Q: Here are a bacterial cupin and an 86-residue minibinder designed against it.

Target: MPDLARLRADQTTDDQASPSVPYYHMWTGPGGVSRLNPAAMTGFGQKSVGGGAAPQWLRPFPGEVEAVSFAVLPVGWVGEWHESPKPQWVVPLSGRWFLETMDGVRAEMGPGDLHFGQDQETNGEKGHRSGQIGDEPCVQLIVQFRVSPGAATPEPF

Starting binder: QVDKDKNNLLLHIIIRKSKKKYKVSEYVVKYDPKTKSFMLKKVYQGVLKSEEEMLKEVMKVVKKQEKEAKKEGLKFVILVIYRNLD

Backbone model:
Amino acid sequence: MPDLARLRADQTTDDQASPSVPYYHMWTGPGGVSRLNPAAMTGFGQKSVGGGAAPQWLRPFPGEVEAVSFAVLPVGWVGEWHESPKPQWVVPLSGRWFLETMDGVRAEMGPGDLHFGQDQETNGEKGHRSGQIGDEPCVQLIVQFRVSPGAATPEPF
Amino acid sequence: QVDKDKNNLLLHIIIRKSKKKYKVSEYVVKYDPKTKSFMLKKVYQGVLKSEEEMLKEVMKVVKKQEKEAKKEGLKFVILVIYRNLD
């Protein structure tokens, strides 16, 4: 006979897995060469925010936000090589775009494929290149920081 | 760290375990002559409830990408990063 207690245990486990949130990290690597690495944010802790609310997983992000803006890349838009002006999150909300670094790596990103860009002090200030993909504009939320909260490593967060 | 070689199909596998769950992300890195760059493409993301289920799903992607590498005359290379978050 199947073990009915095991079916109930699958529904009531108290071992909640800590989440991770994928992102791409773009930073200035050795020789002033910008690089792009797939990474995942970790270090979430559970917290109840009051009342009878069930706990949620929170990971405070360090650093002082300098600006929040929205950008729209029109259909067919292709940018020139340039550095991110500030350390920043770029979060696509709709449409698709690509990011290409000096080491010759290119990634395509759509909604939910965020990246943290900190490619300042590159050789010749070349930075990265980007462009819109597909038949819809790419709408982005951008969060800029005064100074980078993360190390120049493949997976700082 | 992404290794770049025009003759490779690299399958980059990232596994993060917490408690009994395995979060798996897999990326293919391959040279694209149209763009003259190495395309980094996410080919799998999922959460598996056991090591056995995780290995089964990982091997499905490995077999698929090995077949694709052979069809294109590319060397098949795998990089696995495993981390326990507990």

How does the binder sit?

A: Its third strand pairs with the target's backbone at Gly104 and Arg106, while its first two strands lie against the target's Ala17 to Ser20 loop and the surface around Pro38. All structures and binding effects here are computed predictions, not experimental findings.

Q: The first mutant combines S18A, K21Y, Q45N and R83I. Binder Ser18 hydrogen-bonds to the backbone of the target's own Ser18, Lys21 touches target Ala17, Gln45 grazes target Pro22, and Arg83 forms a salt bridge with target Glu155. Does the binder become less sticky?

A: Yes, far less sticky in the prediction, with no reliable placement. Losing the salt bridge may contribute, but the mutations' effects can't be separated.

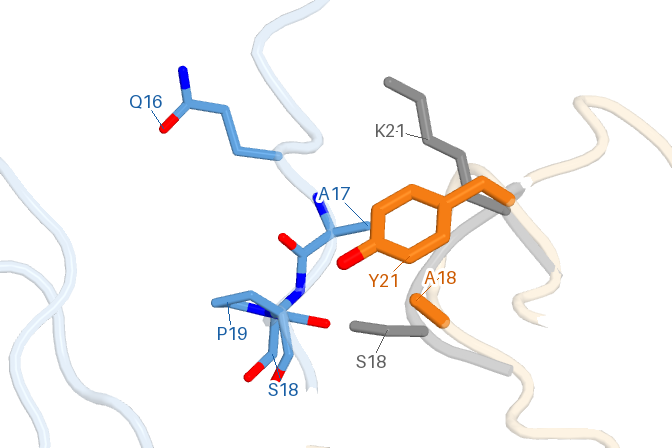
S18A and K21Y are overlaid on the parent's pose near target Gln16 to Pro19, with old side chains gray, new ones orange and target residues blue. In every panel, a dashed line is a polar contact in that particular model; a bond that most other predictions lack is treated as absent in the text.

Q: Would S18R alone, where the serine meets target Ala17 and Ser18, leave binding unaffected?

A: No, predicted binding drops sharply, and the pose is uncertain. Arginine may be too large for a position so close to the target's loop.

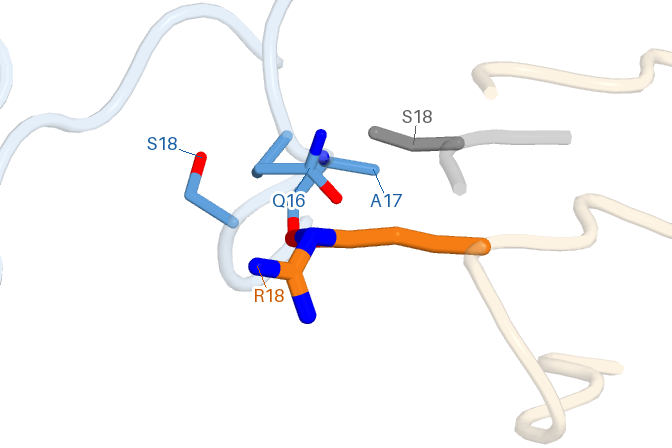
S18R is shown beside target Gln16, Ala17 and Ser18.

Q: Binder Lys42, on the third strand, forms a salt bridge with target Asp113. How does K42H compare with the parent sequence?

A: It is predicted to bind far worse, with no dependable pose. Histidine is shorter and mostly neutral, so it probably can't maintain the bridge.

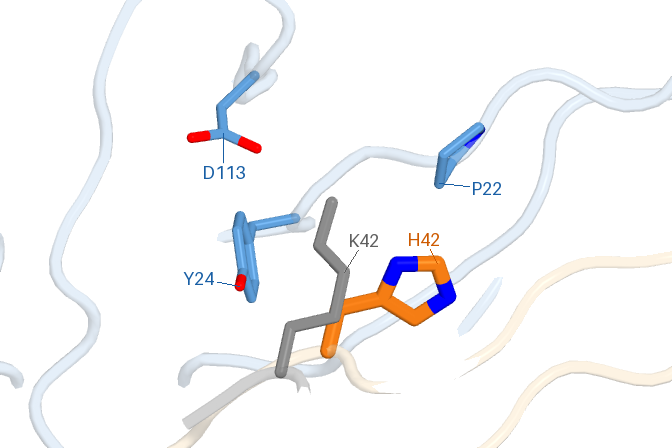
K42H is shown with target Pro22, Tyr24 and Asp113.

Q: Binder Phe38 rests on target Gly104 and makes backbone hydrogen bonds with it and Arg106. Does F38I render the binder less effective?

A: Yes, it is predicted to bind less effectively. No trustworthy pose emerges, so the contacts can't explain why.

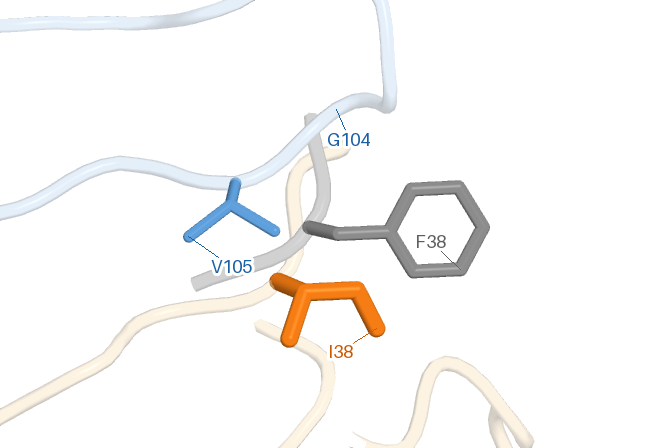
F38I is shown next to target Gly104 and Val105.

Q: Binder Leu85, in a loop, leans against target Thr42. Does L85K make a weaker binder?

A: Yes, a much weaker one by prediction, with its placement unresolved. A charge may be poorly tolerated where leucine offers a nonpolar contact.

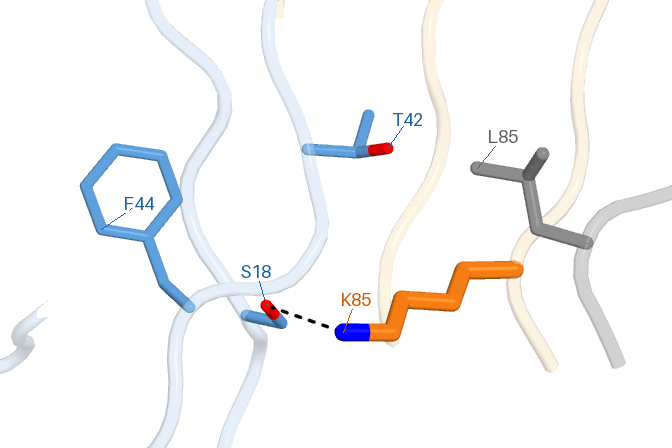
L85K is shown with target Ser18, Thr42 and Phe44.

Q: Binder Thr35, also in a loop, only brushes target Arg106. Is the T35R mutant less sticky?

A: No, it is predicted to be stickier, and it becomes the parent sequence. The new arginine lies against target Arg106 despite their like charges, so its longer reach may outweigh the repulsion. Elsewhere, binder Ile14 gains contact with target Ala39, and binder Arg16 with target Ser20.

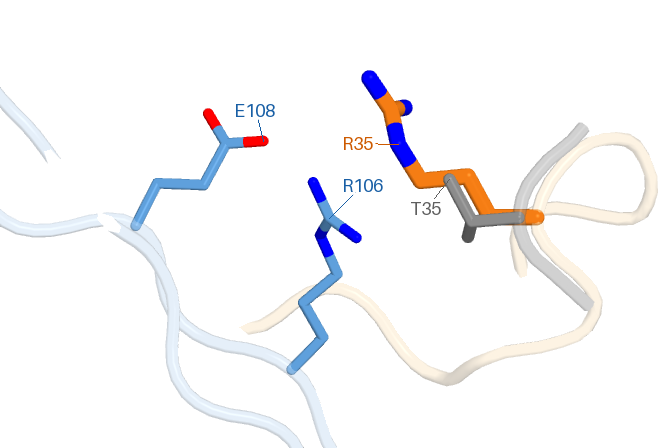
T35R is shown beside target Arg106 and Glu108.

Q: Binder Leu40, on the third strand, nestles among target Tyr24, Pro38, Val105 and Ala107, and pairs with the backbone of Arg106. Would L40E leave binding unaffected?

A: No, computed binding falls steeply, and no pose is convincing. The likely cost is burying a negative charge in a hydrophobic pocket.

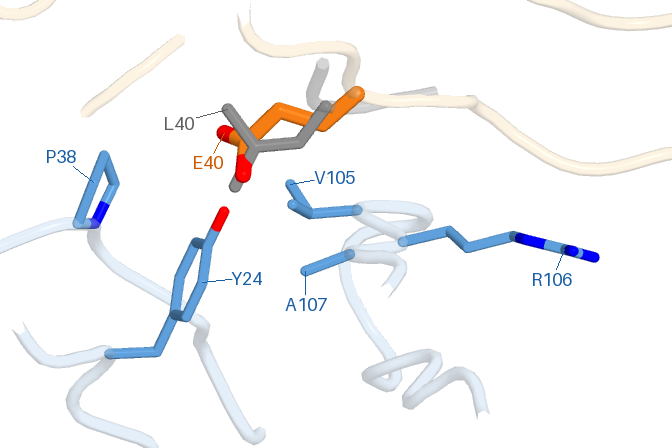
L40E is shown among target Tyr24, Pro38, Val105 and Ala107.

Q: Binder Lys23, on the second strand, hydrogen-bonds to the backbone of target Ser20. Following K23W, how does the binder compare?

A: It is predicted to bind far better, so K23W joins T35R in the parent sequence. Tryptophan covers target Ala17, Ser18, Pro19 and Ser20, and its broad ring probably offers this loop more than the hydrogen bond does. Other contacts shift too, with binder Gln1 now hydrogen-bonding to target Arg35.

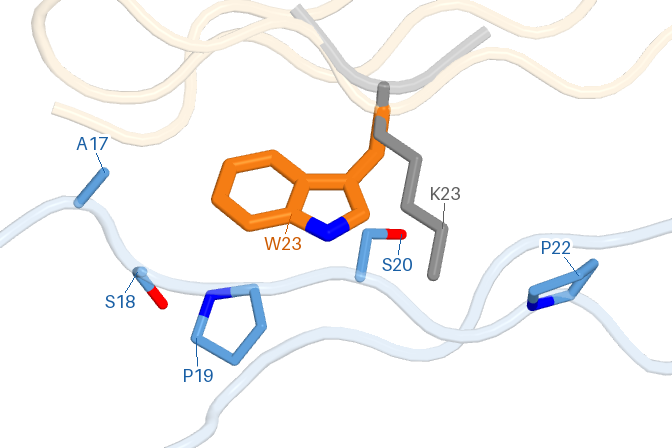
K23W is shown with target Ala17 to Ser20 and Pro22.

Q: Binder Ile14 touches target Pro38 and Ala39, Lys21 meets target Ala17, Phe38 pairs with the target's strand, and Met39 lies on target Arg106 and Glu108. Do I14W, K21I, F38W and M39Y together make the binder less effective?

A: Yes, far less effective, as modelled. Both tryptophans and the isoleucine add contacts, but binder Tyr39 hardly reaches the methionine's partners, and binder His12 loses target Pro38. The bulkier residues may unsettle the fit, though none can be blamed individually.

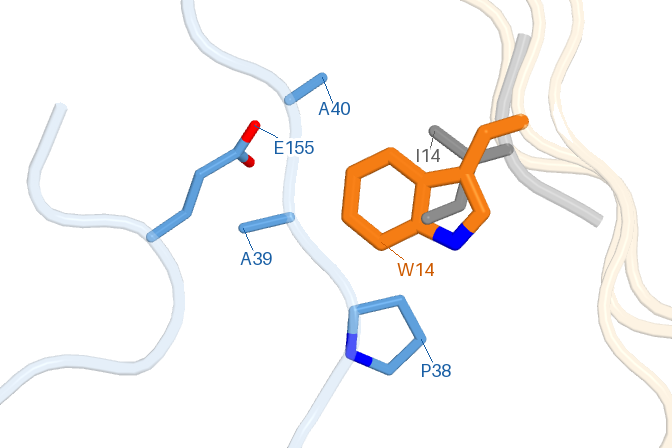
I14W is shown with target Pro38, Ala39, Ala40 and Glu155.

Q: Does Q1G, removing the glutamine that hydrogen-bonds to target Arg35, make a weaker binder?

A: Not weaker, just about equivalent in the prediction, and the parent sequence stays. Glycine only skims the surface around target Trp27 and Arg35, while binder Val2 picks up target Pro38, which may compensate.

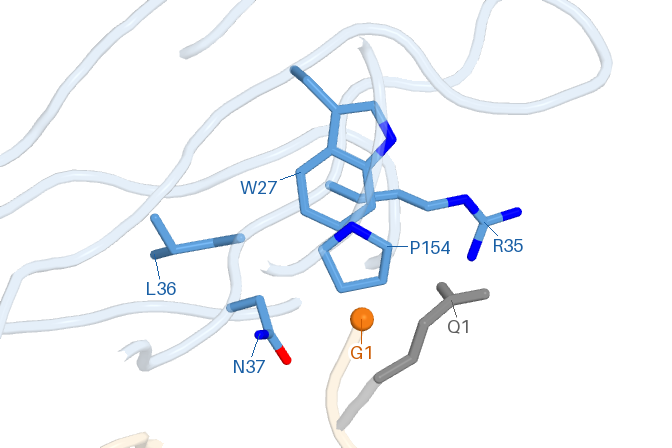
Q1G is shown near target Trp27, Arg35 and Pro154.

Q: Binder Lys4, in the opening loop, makes a salt bridge and a hydrogen bond with target Asp103, but sits near the positive target Arg35. Is K4F less sticky?

A: No, it is predicted to be about equally sticky, and isn't kept. Phenylalanine settles on target Val105. Nonpolar contact and relief from repulsion may balance the lost bonds.

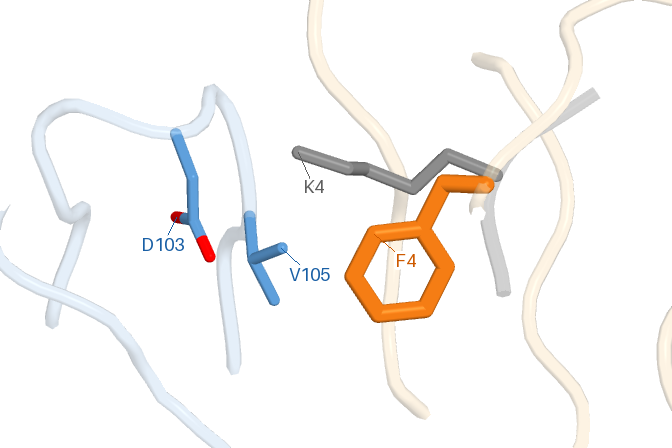
K4F is shown beside target Asp103 and Val105.

Q: The binder's own Arg35 lies against target Arg106. Is it true that R35K would leave binding unaffected?

A: Yes, predicted binding is essentially unaffected, and arginine stays. Lysine also reaches target Arg106, suggesting that either long, positive side chain serves.

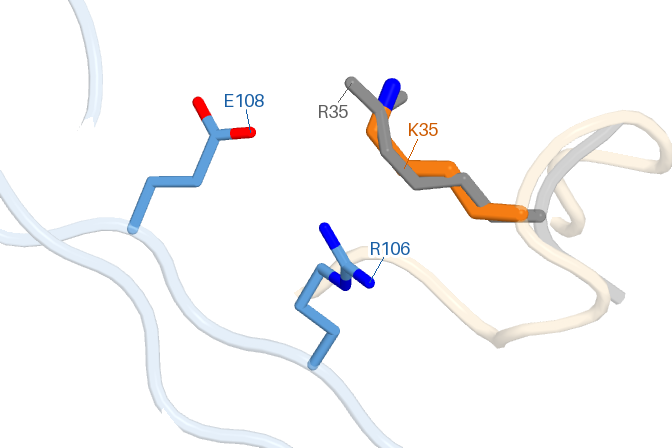
R35K is shown with target Arg106 and Glu108.

Q: K42L replaces the lysine that pairs with target Asp113. How does it compare with the parent sequence?

A: It is expected to bind worse. Leucine makes only glancing contact with target Tyr24 and Asp113. As with histidine, the missing salt bridge is the likely cause.

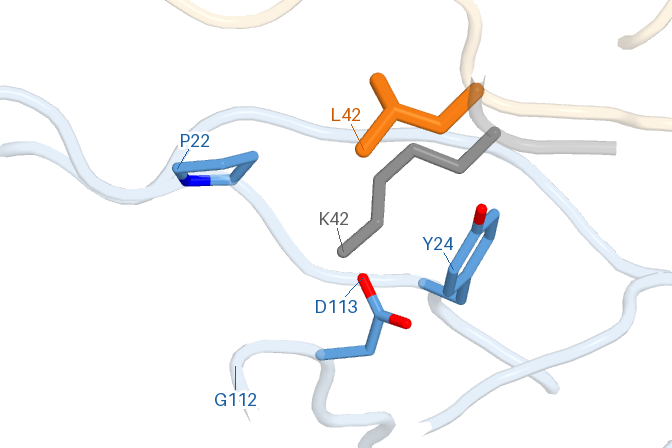
K42L is shown near target Pro22, Tyr24 and Asp113.

Q: F38Y, M39R, L40V and K42Y all alter the third strand, which runs along target Gly104 to Glu108, fills the hydrophobic pocket and reaches target Asp113. Is this mutant less effective?

A: Yes, its predicted binding is far poorer, with no credible pose. A smaller pocket residue and the loss of the lysine's charge are plausible causes, but this mutant isolates neither.

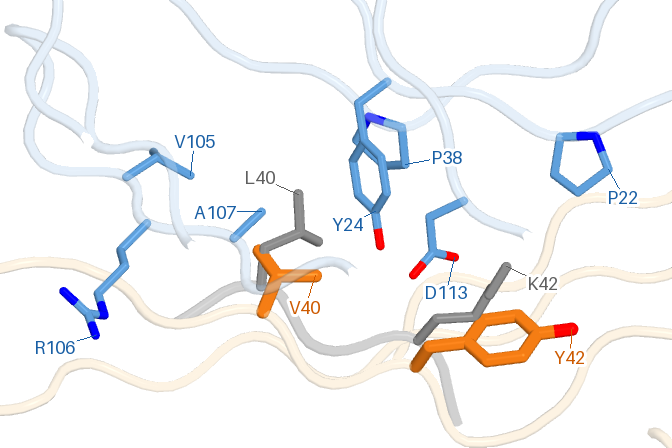
L40V and K42Y are overlaid on the parent's pose near target Tyr24, Pro38, Val105 and Asp113.

Q: Binder Arg16 forms a salt bridge with target Glu155, Ser18 hugs the target's loop, Lys20 has no lasting contact, and Leu40 fills the pocket. Do R16D, S18H, K20T and L40I make a weaker binder?

A: Yes, far weaker by prediction. Binder Asp16 hydrogen-bonds to target Ser20 but lacks the bridge, and Ile40 loses target Tyr24 and Ala107. Binder His18 keeps the serine's contacts, and Thr20 remains free. The charge reversal and the poorer pocket fit could both matter.

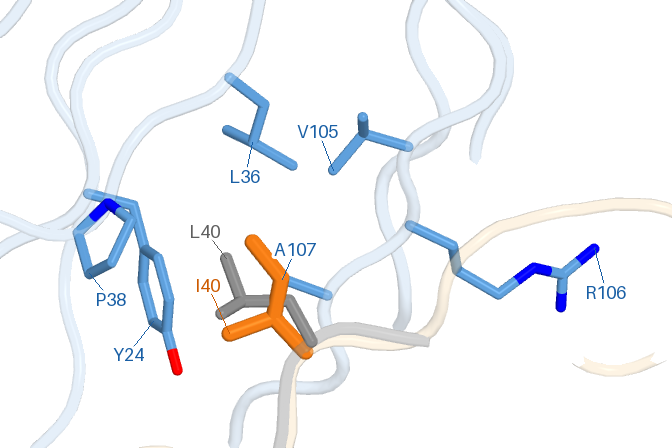
L40I is shown among target Tyr24, Pro38, Val105 and Ala107.

Q: With Trp23 now in the parent sequence and Leu40 still in its pocket, does L40E make the binder less sticky?

A: Yes, it is again predicted to be far less sticky, with no settled pose. Better contact at the loop apparently can't offset a charge in the pocket.

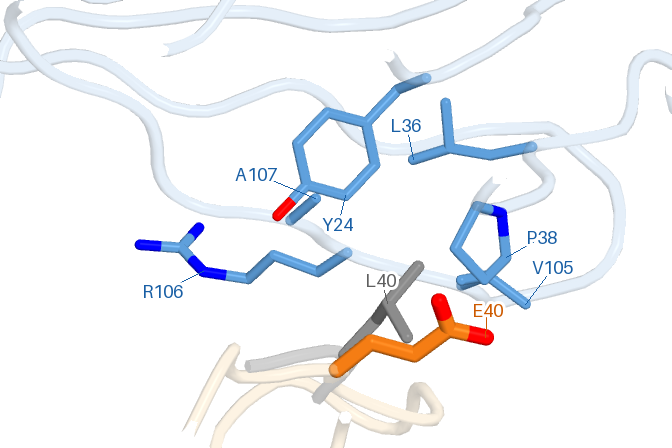
L40E is overlaid on the parent's pose among target Tyr24, Leu36, Pro38 and Val105.

Q: Binder Gln1 bonds to target Arg35 and Lys4 to target Asp103, while binder Ser25 and Gln45 both touch target Pro22. Would Q1Y, K4H, S25F and Q45L together leave binding unaffected?

A: No, predicted binding rises, and all four enter the parent sequence. Binder Tyr1 lies against target Trp27, Pro30, Arg35 and Pro154, and His4 meets target Val105. On the binder's strands, Phe25 spans target Ser20, Val21, Pro22 and Ala40, and Leu45 touches target Pro2 and Pro22. Broader nonpolar contact probably helps, but the credit belongs to the group.

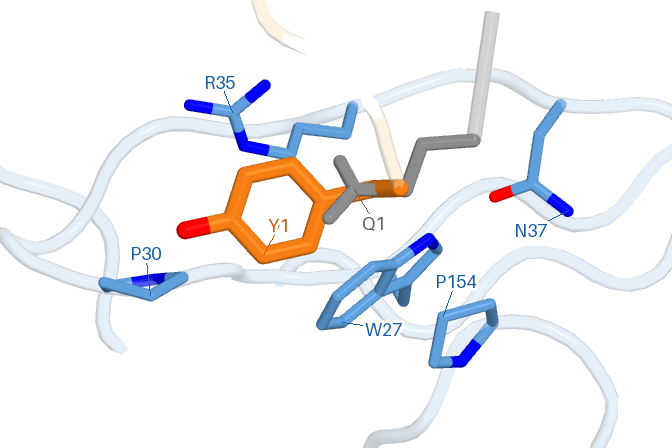
Q1Y is shown with target Trp27, Pro30, Arg35 and Pro154.

Q: Binder Ser37, on the third strand, scarcely reaches target Glu100, Gly104 and Arg106. Following S37W, how does the binder compare?

A: It is predicted to bind comparably, and isn't kept. Tryptophan rests on target Glu100 and Arg106, but binder Arg35 loses its contact with Arg106, so one contact may simply replace another.

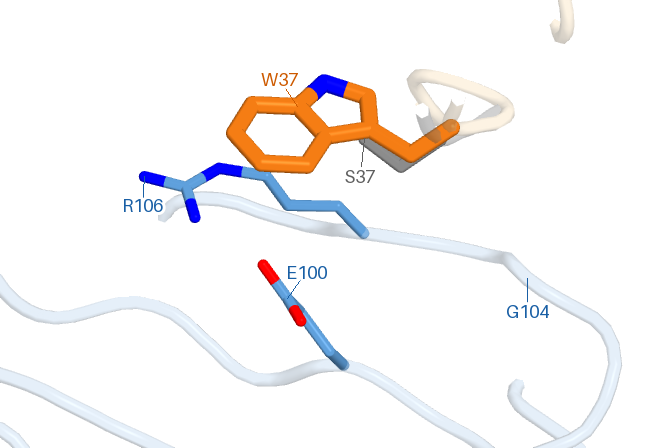
S37W is shown beside target Glu100, Gly104 and Arg106.

Q: Which design comes out best overall?

A: The one carrying Q1Y, K4H, K23W, S25F, T35R and Q45L. It is predicted to bind far better than the start, with a confidently modelled interface.

Final binder: YVDHDKNNLLLHIIIRKSKKKYWVFEYVVKYDPKRKSFMLKKVYLGVLKSEEEMLKEVMKVVKKQEKEAKKEGLKFVILVIYRNLD

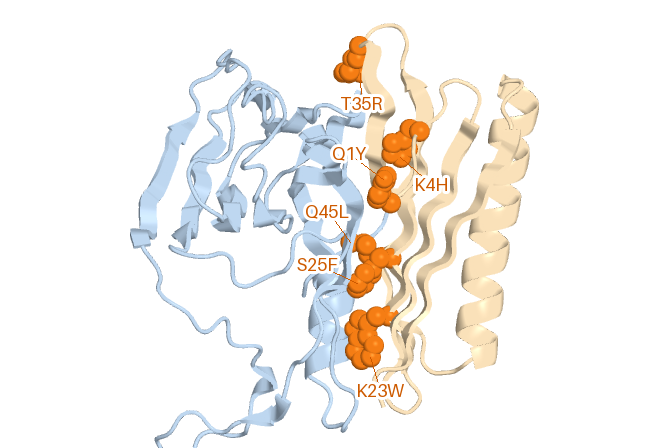
The whole final complex is shown with the target pale blue, the binder pale orange and the side chains that differ from the start as orange spheres.

Q: What does this target want from a binder?

A: The predictions favor a third strand that pairs with the target's backbone through binder Phe38 and Leu40, with that leucine filling the hydrophobic pocket. They favor a positive Lys42 opposite target Asp113. Binder Arg16 opposite target Glu155 also looks worth keeping, though it changes only within a group.

Around that core, they favor tryptophan at binder position 23 to cover the target's Ala17 to Ser20 loop, and a long arginine or lysine at 35. Binder Tyr1, His4, Phe25 and Leu45 are favored as a set, largely against proline-rich surfaces, although positions 1 and 4 each tolerate a very different side chain.

They disfavor a negative charge at binder position 40, loss of the positive charge at 42, arginine at 18, isoleucine at 38 and lysine at 85. Added bulk seems useful only where it covers fresh target surface without displacing the contacts that hold the interface together.